Editing a minibinder against a HicB family protein

Our target is a predicted nuclease of the RNase H fold, HicB family, from Succinivibrio dextrinosolvens.

Target sequence: MEKDNLLKYKNYIGSIEYNLKDKVLFGKFLFIDDLISYEGETLGDLEGNFKEAVDDYLQTCAEFGKKPQKSYRGSFNIRTTPLIHHRLSYYAKAKGVSLNRLITDIFNSYIENNQKNI

Starting binder: GRIRIKDMTKKELRKEIRKVRKAIKELRRSGEIRSGEGRIRLYFLKKRELELIVEIYKDGERRRVRLLNL

Modelled complex:
Amino acid sequence: MEKDNLLKYKNYIGSIEYNLKDKVLFGKFLFIDDLISYEGETLGDLEGNFKEAVDDYLQTCAEFGKKPQKSYRGSFNIRTTPLIHHRLSYYAKAKGVSLNRLITDIFNSYIENNQKNI
Amino acid sequence: GRIRIKDMTKKELRKEIRKVRKAIKELRRSGEIRSGEGRIRLYFLKKRELELIVEIYKDGERRRVRLLNL
Repeated sequence: MEKDNLLKYKNYIGSIEYNLKDKVLFGKFLFIDDLISYEGETLGDLEGNFKEAVDDYLQTCAEFGKKPQKSYRGSFNIRTTPLIHHRLSYYAKAKGVSLNRLITDIFNSYIENNQKNI
Repeated sequence: GRIRIKDMTKKELRKEIRKVRKAIKELRRSGEIRSGEGRIRLYFLKKRELELIVEIYKDGERRRVRLLNL
């Protein structure tokens, strides 16, 4: 069973990490360009400090007139044509995979093919 | 002398981050944030906080550093 090492608060996502030698719990915001970290001695402290780091980030942005960046959660809406929707659904069925899986594979292929674009 | 951020251990960096965060909390609680001097101090505290975090993550995370400008 894979453990869930993610904290979530106000649409921000944070990691849960542990350094065995230093016996410290720590983490940072995920799927966001800004680098924001937090730490704690217990899991309860870590969760509280994560929430405080989110509130601090939002407050700092407001104090300097900056728009806060939102964390990417992997869920978003796509509006496309009925023809594209029907064709992708057909191909997903033909391949024996869900539409979501097929589309995710297409996205990964595009990303891999465009990592070389300069 | 003052020790440079690049020469700090990760333990020292975490300690400095906690000091900076404590100073930010006090600055906000005191109400000094409403003054121009208080906002300038907040800027430098947040800048130092980010510099310390970047040093902790320099080897594992290569990300664009976002600096707040006044």

All structures and outcomes here come from computation, not from experiment.

We begin with L42F/L70F, which underperforms the starting design in silico by a wide margin. Both binder leucines originally rest against the target's F64, and L42, in helix 2, also meets its E63. The mutant cannot be placed reliably, so crowding by the larger rings is only a guess.

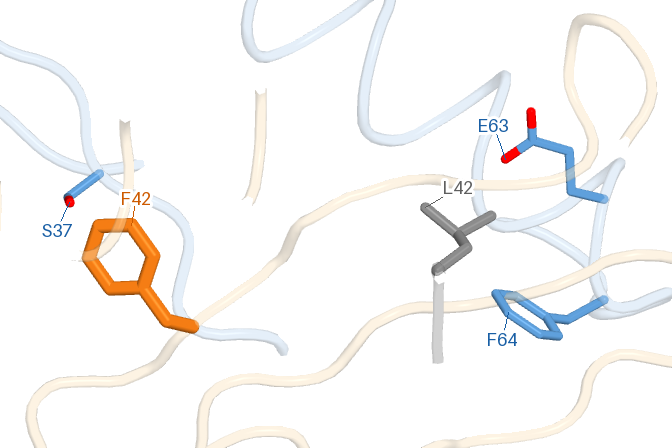
L42F overlaid on the parent's pose, with the old side chain gray, the new one orange, and target S37, E63 and F64 blue. Throughout, dashed lines are the polar contacts of just the one model drawn; the text counts only contacts that most of the models share.

R21N/R28Y also underperforms badly. In the parent's helix 1, R21 hydrogen-bonds to the backbone of target S37, while R28 forms salt bridges with target D56 and E63 and a hydrogen bond with T60. No dependable pose emerges, but giving up two positive charges beside an acidic surface is plausibly costly.

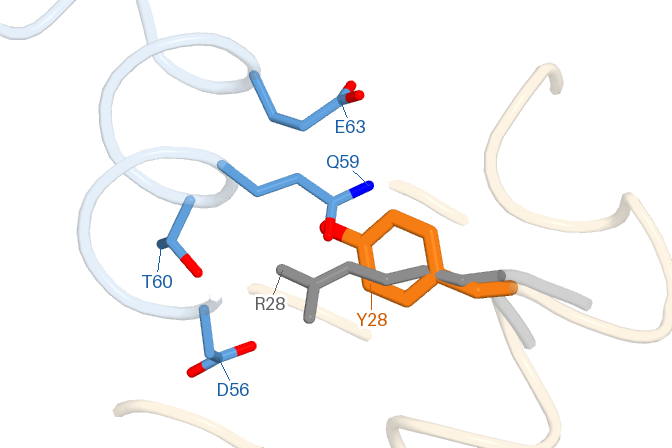
R28Y beside target D56, Q59, T60 and E63.

Next, R39F/L50Y outperforms the start in silico and becomes the parent. In helix 2, position 39 trades a hydrogen bond to the backbone of target E63 for packing against F64, a natural partner for an aromatic ring. Y50 finds no stable partner, where leucine had grazed target L35. Elsewhere, binder K46 gains a hydrogen bond to target T60, and binder L70 leaves F64. We cannot credit either edit alone.

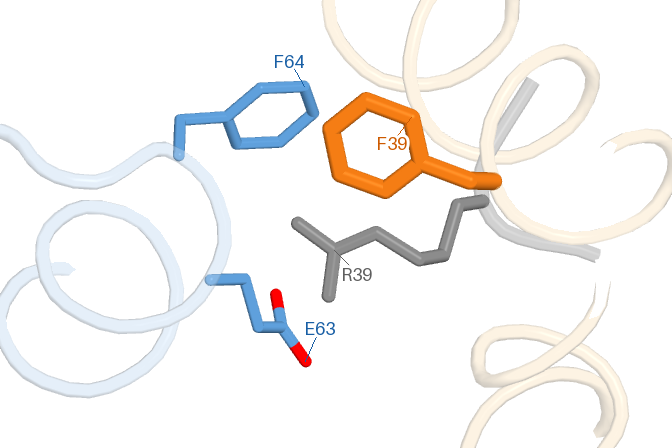
R39F with target E63 and F64.

Y57I/R66Q underperforms this new parent. The binder's Y57, in helix 2, lies across target F26, K28, L35 and S37 and hydrogen-bonds to the backbone of G27. Isoleucine keeps only F26, suggesting that a flat ring covers this patch better. Binder loop position 66 also loses its faint contacts.

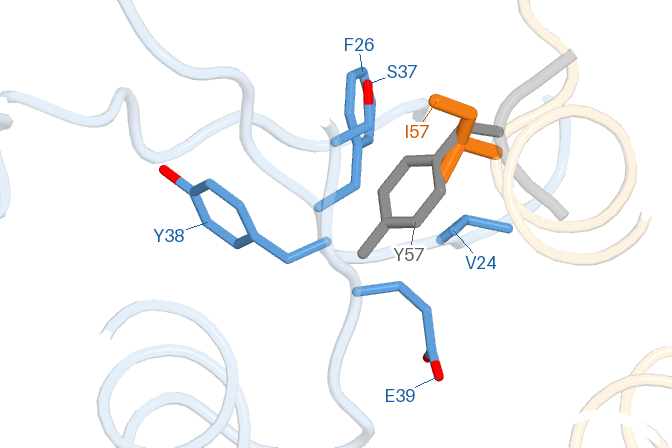
Y57I near target V24, F26 and S37, with the old binder overlaid on the new pose.

With Y57H/R62K, the mutant outperforms the parent, and we carry both edits forward. Histidine keeps a ring against target F26, K28 and S37 and hydrogen-bonds to S37, which may suit this partly polar patch. Binder position 62 makes no lasting contact either way, while nearby R64 gains a hydrogen bond to the backbone of target F29.

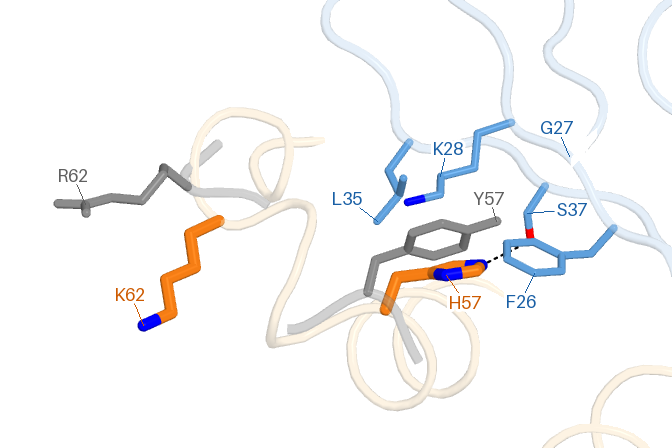
Y57H/R62K with target F26, G27, K28, L35 and S37.

The loop edits R64Y/L68I underperform in silico. I68 now reaches target F64, but Y64 gives up the bond to F29 and only brushes target D33 through L35. Binder E61 also loses its salt bridge to target K28 and its packing on L35. These losses may outweigh the new hydrophobic contact.

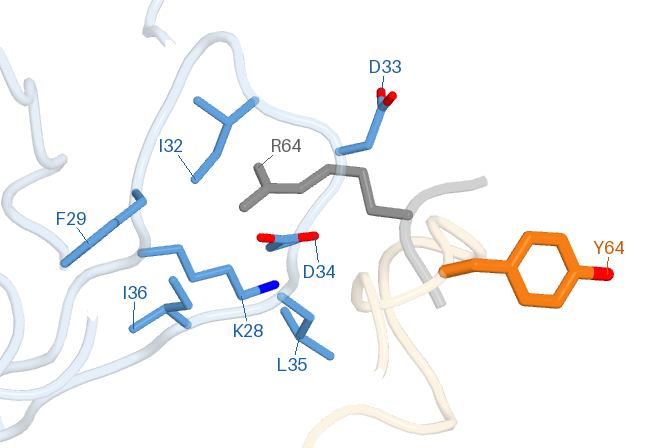
R64Y near target K28, F29 and I32 through I36.

I53T/L67K comes out about level, so the parent stays. In helix 2, threonine sits against target L35 as the similarly branched isoleucine did, and binder position 67 still only skims target D34. Binder R14's packing on target D22 and R64's bond to F29 disappear without evident net cost.

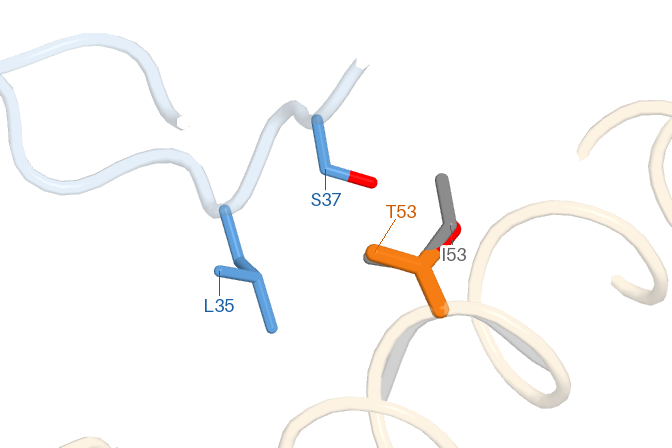
I53T beside target L35 and S37.

Now take F39I/L42Y, which underperforms severely. In the parent, both helix 2 residues lean on target F64, and L42 also touches E63. The mutant's placement is uncertain. Both mutants with a ring at 42 have fared poorly, hinting at limited room, though each carries a second edit.

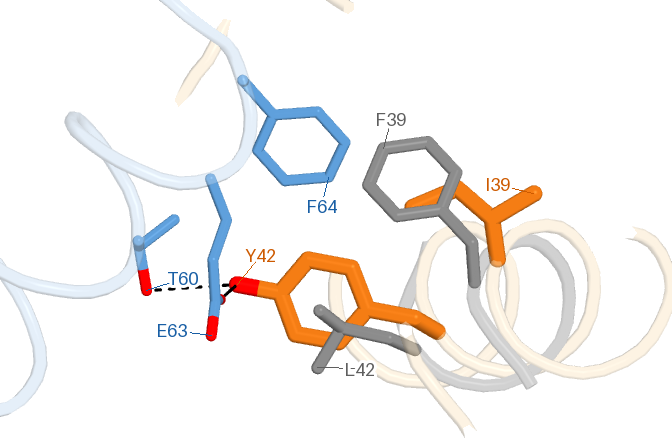
F39I/L42Y with target T60, E63 and F64.

R18K/V54I roughly matches the parent and is not kept. In helix 1, lysine loses the salt bridge that R18 made with target E39, while position 54 in helix 2 stays at the fringe of target L35. That particular bridge may be dispensable.

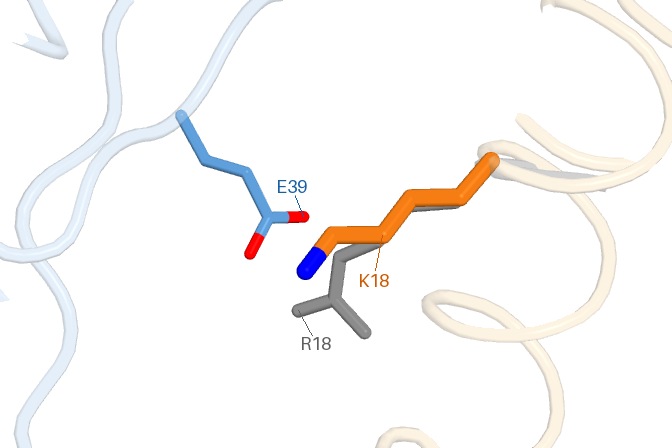
R18K and target E39.

R14K/H57N underperforms heavily in silico. In helix 1, lysine preserves arginine's salt bridges to target D22 and E39 but stops packing against D22 and V24. Asparagine loses histidine's packing around target F26 and its hydrogen bond to S37, and binder R64 releases target F29. This fits a preference for a ring at 57, although either edit could contribute.

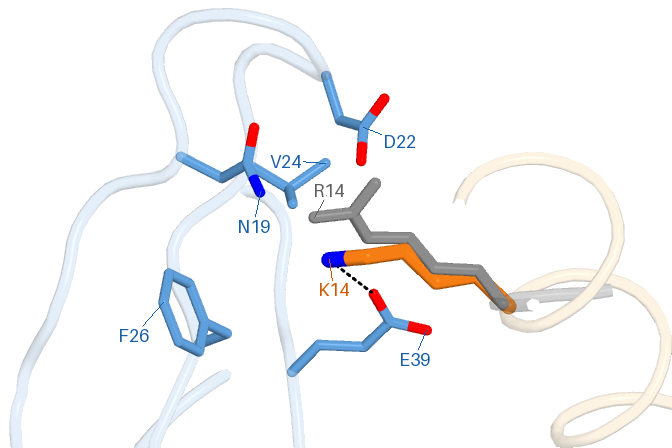
R14K among target N19, D22, V24, F26 and E39.

E61D/V65S outperforms the parent in silico and takes its place. The shorter aspartate retains the salt bridge to target K28 and the contact with L35, and serine lightly meets target D34, where valine had no regular partner. Binder R63 now hydrogen-bonds to the backbones of target F29 and I32, as R64 lets go of F29. Perhaps the two edits let the loop settle differently.

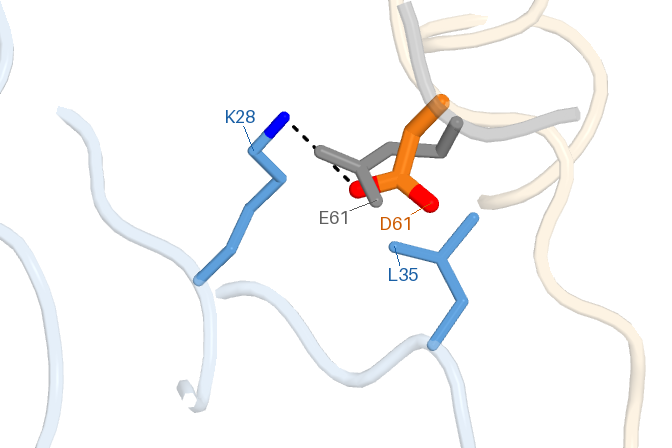
E61D beside target K28 and L35.

Against that parent, R14Y/I24K underperforms. In helix 1, K24 turns a glancing contact with target D56 into a salt bridge. Y14 rests on target V24 and E39 but, being neutral, forfeits the bridges to D22 and E39. Among other shifts, binder L42 comes off target F64. The new bridge apparently does not repay these losses.

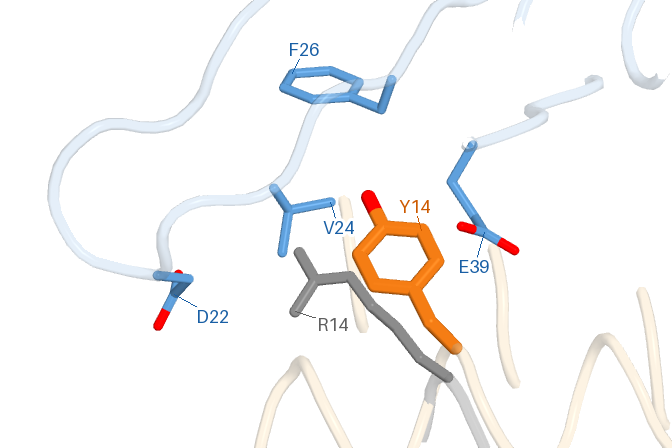
R14Y among target D22, V24, F26 and E39.

R18E/R28Y underperforms by a long way and yields no trustworthy pose. The parent's R18 pairs with target E39, and its R28 with D56 and E63. Glutamate at 18 could repel its former partner, and tyrosine cannot form salt bridges. Both mutants containing R28Y fall far behind, though neither isolates it.

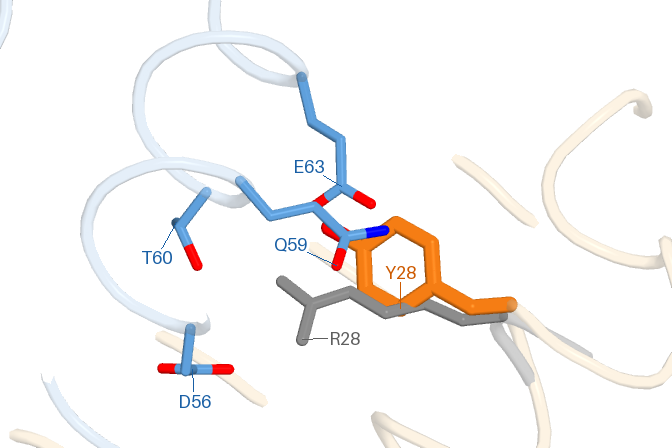
R28Y overlaid on the parent's pose, near target D56, Q59, T60 and E63.

For R66K/N69E, the result is essentially a tie, and we keep the parent. In the binder's loop, R66 makes a salt bridge with target D34 and hydrogen-bonds to the target's Y57 and K67 backbone. Lysine retains only a main-chain bond to D34, and position 69 stays peripheral. The contacts do not explain why so little changes.

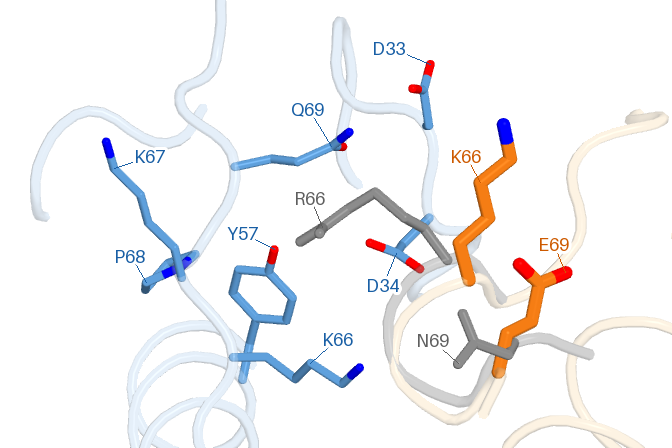
R66K/N69E near target D33, D34, Y57 and K66 through Q69.

K46A/R66K sharply underperforms in silico, with no convincing placement on the target. Alanine cannot supply the salt bridge to target D56 or the hydrogen bond to T60 that K46 makes from helix 2. Since R66K is tolerated alongside N69E, suspicion falls on K46A, but that remains an inference.

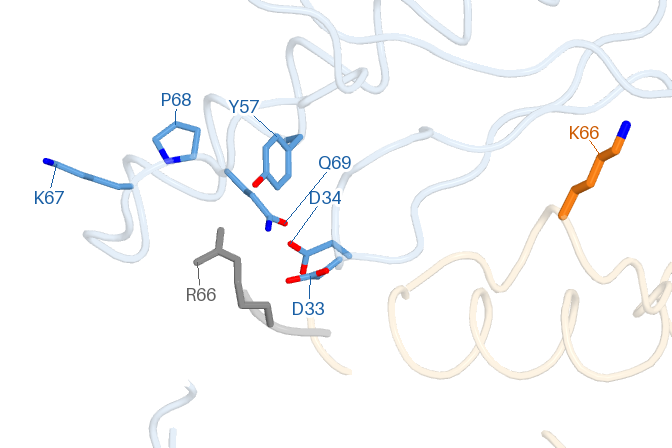
R66K overlaid on the parent's pose, near target D34, Y57 and K67.

Y43F/D61T performs on a par with the parent, which stays. In helix 2, phenylalanine meets target F64 as tyrosine did, so the hydroxyl seems optional. T61 loses the salt bridge to target K28, and binder R63 loses its bonds to target F29 and I32. Why those losses carry no clear penalty is unexplained.

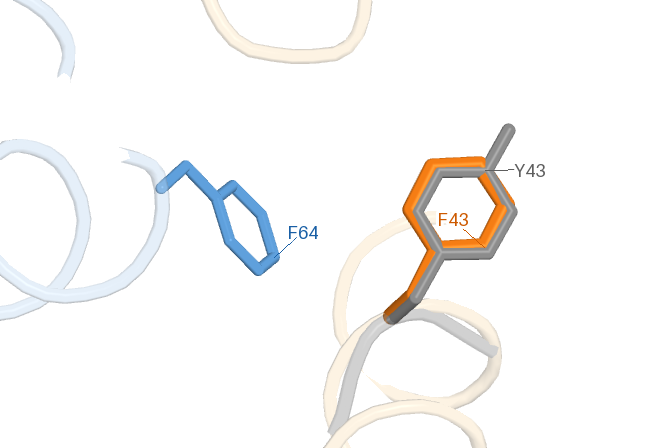
Y43F beside target F64.

The best design overall therefore carries R39F/L50Y/Y57H/E61D/R62K/V65S. It far outperforms the start in silico, and its interface is predicted with confidence.

Final binder: GRIRIKDMTKKELRKEIRKVRKAIKELRRSGEIRSGEGFIRLYFLKKREYELIVEIHKDGDKRRSRLLNL

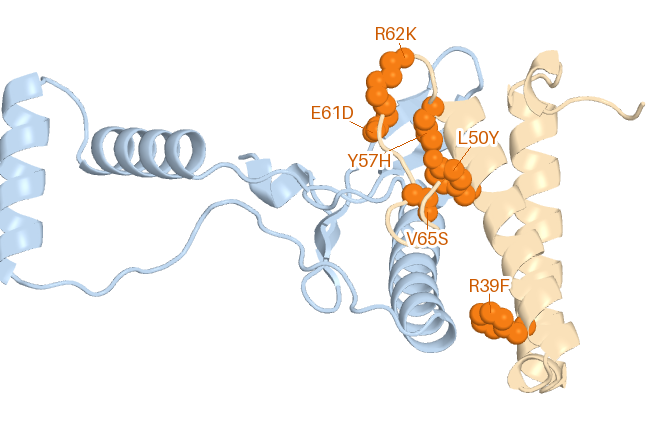
The whole final complex, with the target pale blue, the binder pale orange, and side chains that differ from the start as orange spheres.

So what does this target want from a binder? The predictions favor positive side chains facing its acids: binder R14 at target D22 and E39, R28 at D56 and E63, and K46 at D56 and T60. Around the target's F64, they favor a hydrophobic cluster, with phenylalanine at binder position 39, leucine at 42, and tyrosine or phenylalanine at 43. At binder position 57, they favor a ring that can also hydrogen-bond, with histidine facing target F26 and S37 in the best design.

The binder's loop adds contacts through D61, R63 and R66, although several can be lost at little predicted cost. The changes to avoid are removing the charge at 14, 28 or 46, putting a ring at 42, and taking the ring away from 57. Because every mutant pairs two edits, each of these preferences is an inference from the predictions.